Researcher: How does a binder grip a mostly helical surface where greasy and aromatic side chains lie among lysines? It has to cover the nonpolar parts without stranding the charges. Our target is a chemoreceptor zinc-binding domain-containing protein from Thiomonas.

Target sequence: MTLNFFTATKAHKAWKQRLHDCVSSACATLDPDAIALDNRCDLGKWLYGVQASRPALSADTRKLFTRLLDQHAEFHRAAAHVARQAQSDRQKEALQQLQGGDYARISNQVIGTLGELYLKRGEFGME

Starting nanobody, numbered sequentially along its chain: QVQLVESGGGLVQAGGSLRLSCAASGYDLDTYFIGWFRQAPGKEREGVAAMLIEYGLTLYADSVKGRFTISRDKGKNTVYLQMDSLKPEDTATYYCAADDLSSSSSDDLQWGQGTQVTVSS

Backbone model:
Amino acid sequence: MTLNFFTATKAHKAWKQRLHDCVSSACATLDPDAIALDNRCDLGKWLYGVQASRPALSADTRKLFTRLLDQHAEFHRAAAHVARQAQSDRQKEALQQLQGGDYARISNQVIGTLGELYLKRGEFGME
Amino acid sequence: QVQLVESGGGLVQAGGSLRLSCAASGYDLDTYFIGWFRQAPGKEREGVAAMLIEYGLTLYADSVKGRFTISRDKGKNTVYLQMDSLKPEDTATYYCAADDLSSSSSDDLQWGQGTQVTVSS
């Protein structure tokens, strides 16, 4: 399975808008427990698929891949936390997470690490 | 659709410097991925440096870290690649490329025509 960097980055970016819309509309339709699962989205499926295939990677690429796995899991937990805050009438706190809190920090880290892997894409399946 | 024009390539001695420019005719680059790529004869095109402007991120290939700097002049709608401590292995055609990360209609990079960089020993 080959991951397209731009498709993955755009899908990741769309989470911010989805959560922002949820905060604005009381978030009743999102399931935070489902959001917390890091293995159902395309990036998560790709990450766990690469891990299972145990490819021969350079030490630096392996470090980036391990970092992305951890960051992506944290991203899903942060996204779930935003949804829970919105559903608990803490919309201002949820918005702060999206704009400059833990969600914003981990979102940037995921995109940054994914971009570093993209620049090294000749070692494994990423377009 | 954004148009990209590279300039600033040339012949330079090893250890020297060049600055590449990528002039964009798109309006707001703030939501764009914009990056520099290079291709040496007989090799695959490789990423060199990139900006994800909306996220405040700059990214570099390991082979150029500490020597190359990507930057932006918002007023001129131009992205630069400052290349210092150049080595013969940096010889390549350099391309800038961009994609609007706010657009769901295309996941393909838009490419410039390229500018040649030749580093002599």

Modeller: All structures and binding changes here come from a computational model, not from measurements. Initially, the binder's F33, F37 and L109 meet an aromatic patch formed by the target's F5, F6 and Y118. CDR2 lies along the helix bearing target I111, and CDR3 gathers around target K10. Each variant is compared with the baseline, the best design so far.

Researcher: What does L109V in CDR3 do?

Modeller: It is predicted to be tolerated, with binding essentially unchanged. Valine still reaches target F6, so a shorter nonpolar side chain seems sufficient, although binder S103 loses its backbone hydrogen bond to target K10. The baseline keeps leucine.

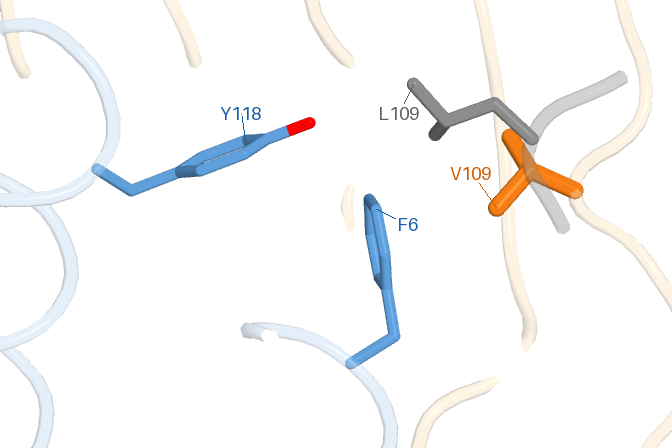
L109V beside target F6 and Y118, with the old side chain gray, the new one orange and target residues blue. Dashes in these pictures mark polar contacts in a single prediction; the description keeps to bonds found in a majority of the models.

Researcher: And L109Y?

Modeller: That variant is predicted to bind more weakly. Tyrosine also touches target F6, and binder S105 gains a backbone hydrogen bond to target K10, so the contacts don't explain the decline. The larger, more polar ring may fit less comfortably than leucine or valine.

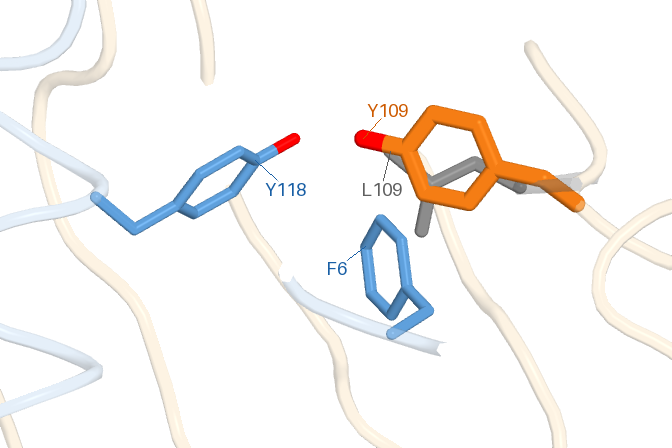
L109Y with target F6 and Y118.

Researcher: What about L101H, also in CDR3?

Modeller: It is computed to be unfavorable. Leucine rests against target T9 and K10, whereas histidine finds no lasting partner. The binder shifts, losing the salt bridge from its D62 to target K120 and the bond from its S103 to target K10. Leucine probably helps seat the loop.

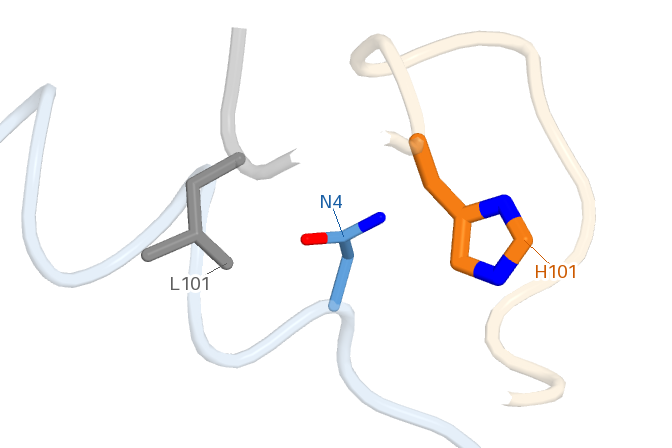
L101H with target N4, the old binder overlaid on the new pose.

Researcher: How does D99R in CDR3 fare?

Modeller: It is predicted to be severely damaging. Aspartate touches target F6 and forms a salt bridge with target K10; with arginine, the model cannot place the binder reliably. A long, positive side chain beside that lysine plausibly brings both crowding and repulsion.

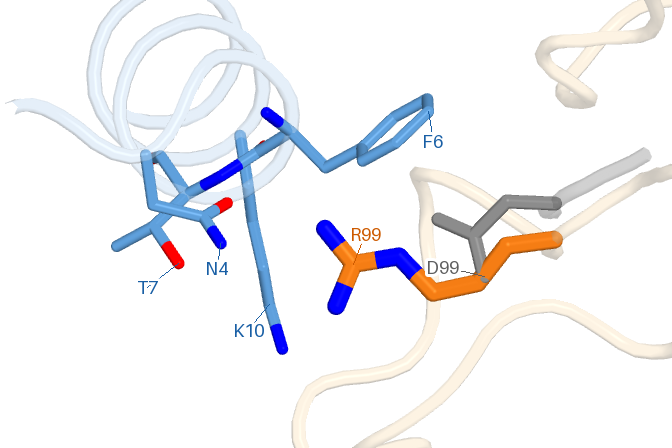
D99R with target N4, F6, T7 and K10.

Researcher: Suppose we combine D30S, E54D, L101Y and D107G, across all three CDRs.

Modeller: This variant is predicted to bind worse. Binder position 30 stays out of contact, and D54 preserves the salt bridge to target K13. But Y101 leaves target T9 and K10, and G107 gives up aspartate's hydrogen bond to target T7 and salt bridge to K10. The binder shifts, gaining a backbone bond from its G47 to target L119 but losing the bridge to target K120. No single swap can be blamed.

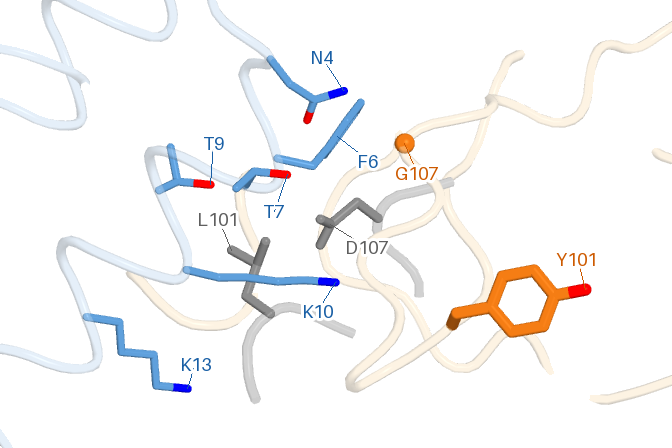
D107G and L101Y with target N4, F6, T7, T9, K10 and K13.

Researcher: What happens with D99N?

Modeller: It is predicted to bind more tightly, and becomes the baseline. Asparagine keeps the contact with target F6 and trades the salt bridge to K10 for a hydrogen bond, while binder D107 now touches F6 too. A neutral amide may be cheaper to bury beside an aromatic ring than either charge, especially with D107 already pairing with the lysine.

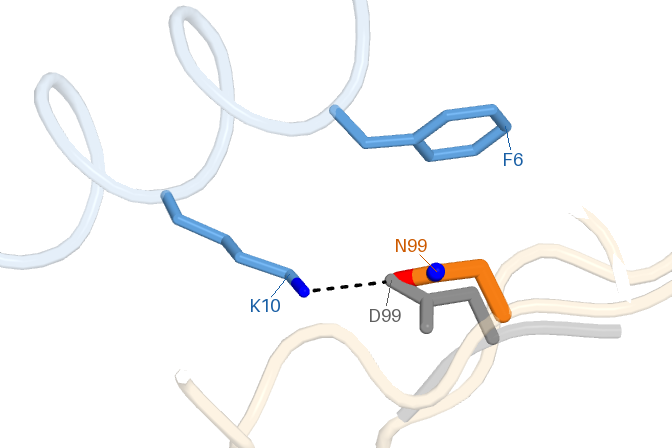
D99N with target F6 and K10.

Researcher: On that baseline, what about E54W in CDR2 with L101D, S102Q and S106D in CDR3?

Modeller: The combination is less likely to bind, by the model. W54 touches target K13 but cannot form glutamate's salt bridge. D101 exchanges contact with target T9 for a bridge to K10, while binder N99 and position 106 lose their hydrogen bonds to that lysine. Q102 has no stable partner. Binder Y32 gains contacts, but apparently too little to compensate.

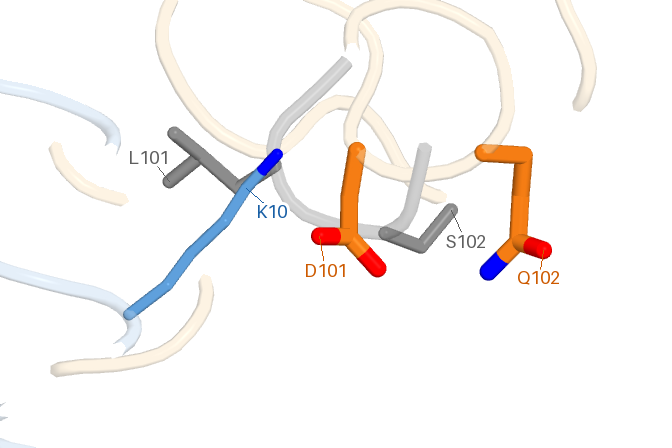
L101D and S102Q with target K10, the old binder overlaid on the new pose.

Researcher: And D107P alone?

Modeller: The swap is predicted to be tolerated, with no clear gain, so it isn't kept. Aspartate bonds to target N4, T7 and K10 and touches F6; proline only grazes N4, F6 and T7. The contacts don't explain why this costs nothing, though proline's rigidity might compensate by steadying the loop.

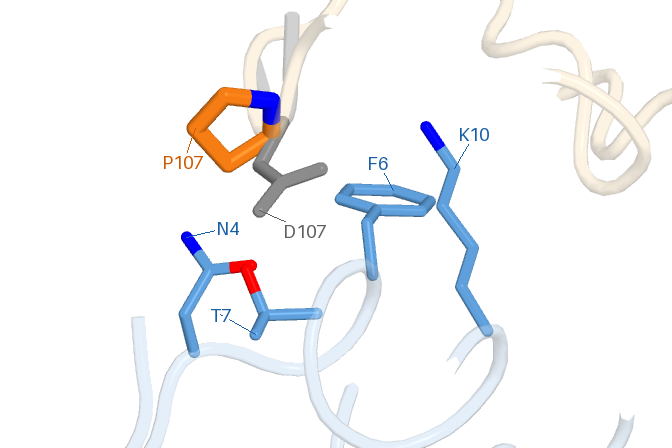
D107P with target N4, F6, T7 and K10.

Researcher: How about F33L in CDR1, L57F and L59K in CDR2, and D107F?

Modeller: Together they are predicted to bind far worse, and no dependable arrangement emerges. In the baseline, binder F33 spans target F5, F6 and Y118, L57 meets target I111, and L59 lies over target G112 and G115. Shrinking that ring or putting charge against the glycines could each hurt, as could the new bulk at binder positions 57 and 107.

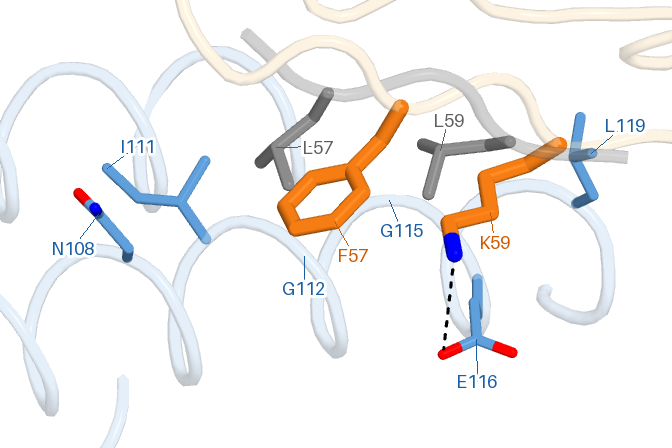
L59K and L57F with target N108, I111, G112, G115, E116 and L119.

Researcher: What of E54D and G56N in CDR2, with N99R and D107S?

Modeller: This set is computed to be highly unfavorable, again leaving the binder's position uncertain. It alters the partners of target K13 and K10 at once. Arginine at binder position 99 is the leading suspect, given its effect alone, but the other swaps may contribute.

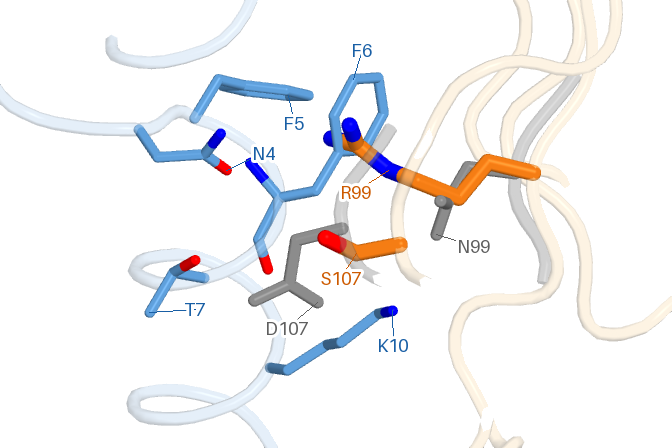
D107S and N99R with target N4, F5, F6, T7 and K10, the variant overlaid on the earlier pose.

Researcher: Take Y55F in CDR2 with S104D, S106T and D107P.

Modeller: Predicted binding is about the same, so the baseline stands. F55 retains the contact with target I111 and the backbone bond to N108, and also reaches T9 and K13, suggesting the hydroxyl is dispensable. Binder T106 and P107 keep backbone bonds to target K10 and N4 respectively, while position 104 stays unengaged.

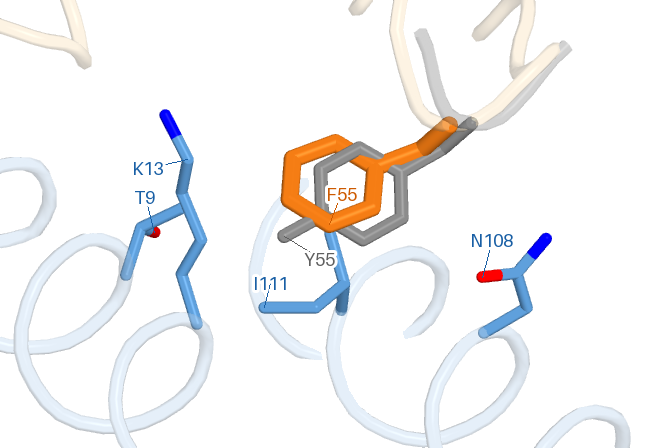
Y55F with target T9, K13, N108 and I111.

Researcher: What does D100A in CDR3 do?

Modeller: It is predicted to bind more weakly. The backbone bond from this position to target K10 disappears, as do binder N99's bond to K10, L101's contact with target T9 and F37's with target Y118. New contacts with target F5 and L119 don't make up for it. Since alanine has the same backbone, the aspartate side chain probably helps shape the loop.

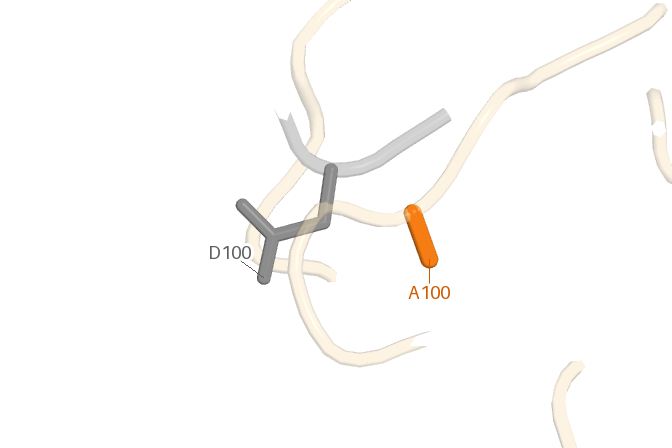
D100A, with no target residue near enough to draw.

Researcher: And S103D, further along that loop?

Modeller: It is computed to be neutral and isn't adopted. Serine and aspartate both bond to target K10 through the backbone, which may be why the side chain matters little.

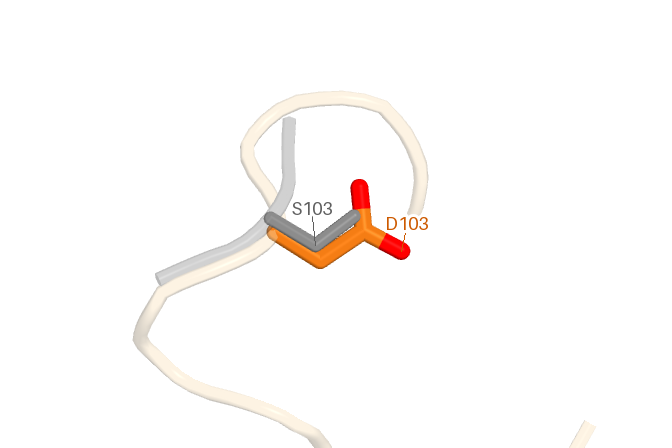
S103D, with no target residue within drawing range.

Researcher: Consider Y55L, L101I, S106Y and L109K.

Modeller: That variant is much less likely to bind, by the model. L55 keeps target I111 but loses the bond to N108, and binder L57 slips off I111. I101 touches target T9 and K13, while Y106 abandons target K10 for N4. K109 hydrogen-bonds to target Y118 but puts positive charge against F6 and near R121, a plausible cost among several.

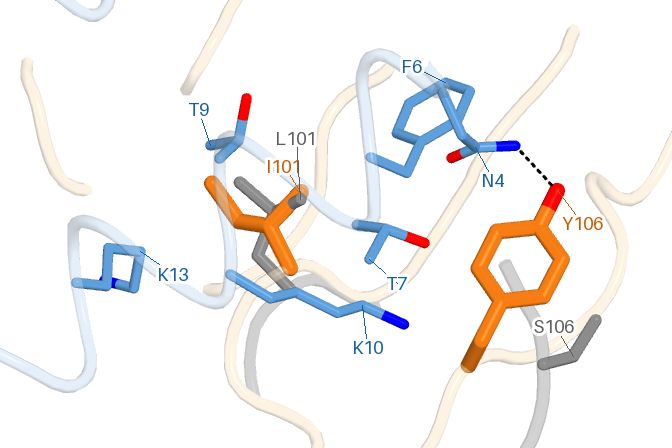
L101I and S106Y with target N4, F6, T7, T9, K10 and K13.

Researcher: What about Y55Q, L57H, L59K and N99Y?

Modeller: They are predicted to be very damaging, with no trustworthy complex to inspect. The CDR2 swaps make the surface facing target I111, G112 and G115 more polar, and tyrosine adds bulk beside target F6 and K10. Either could be responsible.

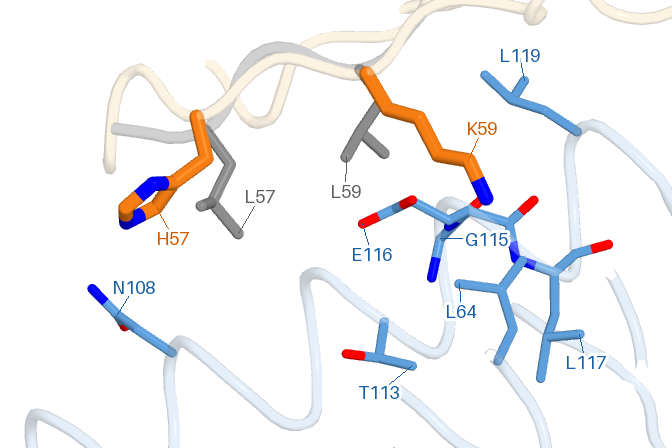
L59K and L57H with target N108, G115, E116, L119 and neighbors, the variant overlaid on the earlier pose.

Researcher: And T31I in CDR1, with L59M, L101I and L109K?

Modeller: The model predicts much weaker binding. I31 loses a faint contact with target K13, M59 covers target G115 and L119, and I101 leaves target T9, only brushing F6 and K10. K109 again meets target F6 and Y118. Binder N99 and D100 both release target K10, suggesting a disturbed CDR3. L101I and L109K recur from an earlier poor variant, but neither is isolated.

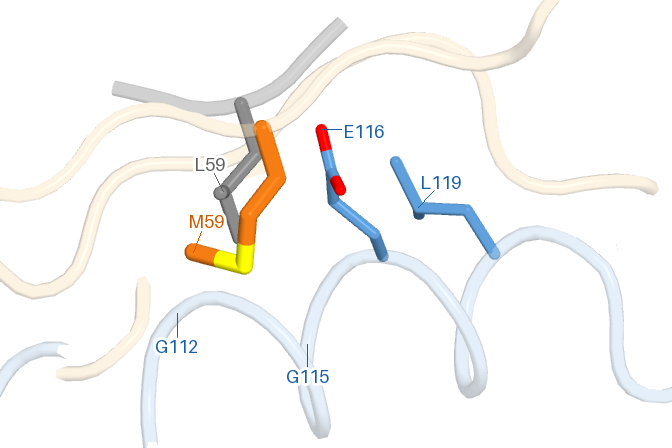
L59M with target G112, G115, E116 and L119.

Researcher: How do L52I and L57I in CDR2 fare with S103D and D107P?

Modeller: They are predicted to be advantageous, and all are carried forward. I52 settles against target I111, which leucine only skims. I57 extends from I111 to target N108 and G112, and binder L59 gains target E116. Binder D103 and P107 keep backbone bonds to target K10 and N4. Those CDR3 swaps are each neutral alone, so a closer CDR2 fit is the likelier explanation, though the effects may depend on one another.

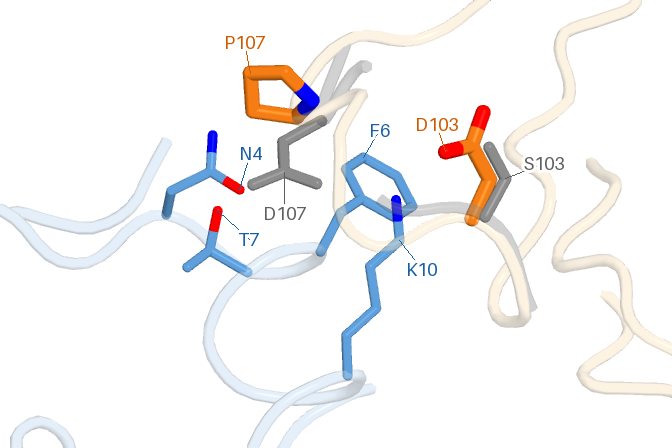
D107P and S103D with target N4, F6, T7 and K10.

Researcher: Which design is best overall?

Modeller: That last variant, carrying L52I, L57I, D99N, S103D and D107P. It is predicted to bind far better than the start, with a confidently modelled interface.

Final sequence: QVQLVESGGGLVQAGGSLRLSCAASGYDLDTYFIGWFRQAPGKEREGVAAMIIEYGITLYADSVKGRFTISRDKGKNTVYLQMDSLKPEDTATYYCAANDLSDSSSPDLQWGQGTQVTVSS

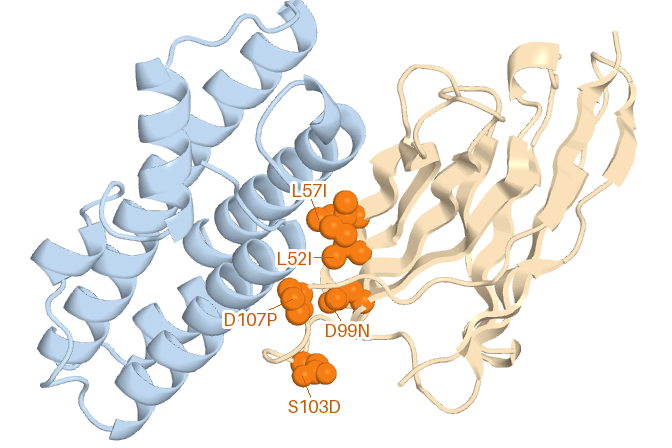
The final complex, with the target pale blue, the binder pale orange and side chains that differ from the start as orange spheres.

Researcher: So what does this target want from a binder?

Modeller: The predictions favor nonpolar cover for its aromatic patch, supplied by binder F33, F37 and leucine or valine at 109. Along the helix bearing target I111, they favor the combination of binder I52, I57 and L59 with an aromatic ring at 55.

Around target K10, they favor a short, neutral amide at binder 99, aspartate at 100 and leucine at 101, in a loop that offers backbone hydrogen bonds. Binder 103 accepts serine or aspartate, and 107 aspartate or proline. Binder E54 and D62 pair with target K13 and K120, though neither is tested alone.

The predictions argue against arginine at binder 99, alanine at 100, histidine at 101 and tyrosine at 109. Lysine at 59 or 109 and a more polar CDR2 face also look risky, but that evidence comes only from combined swaps.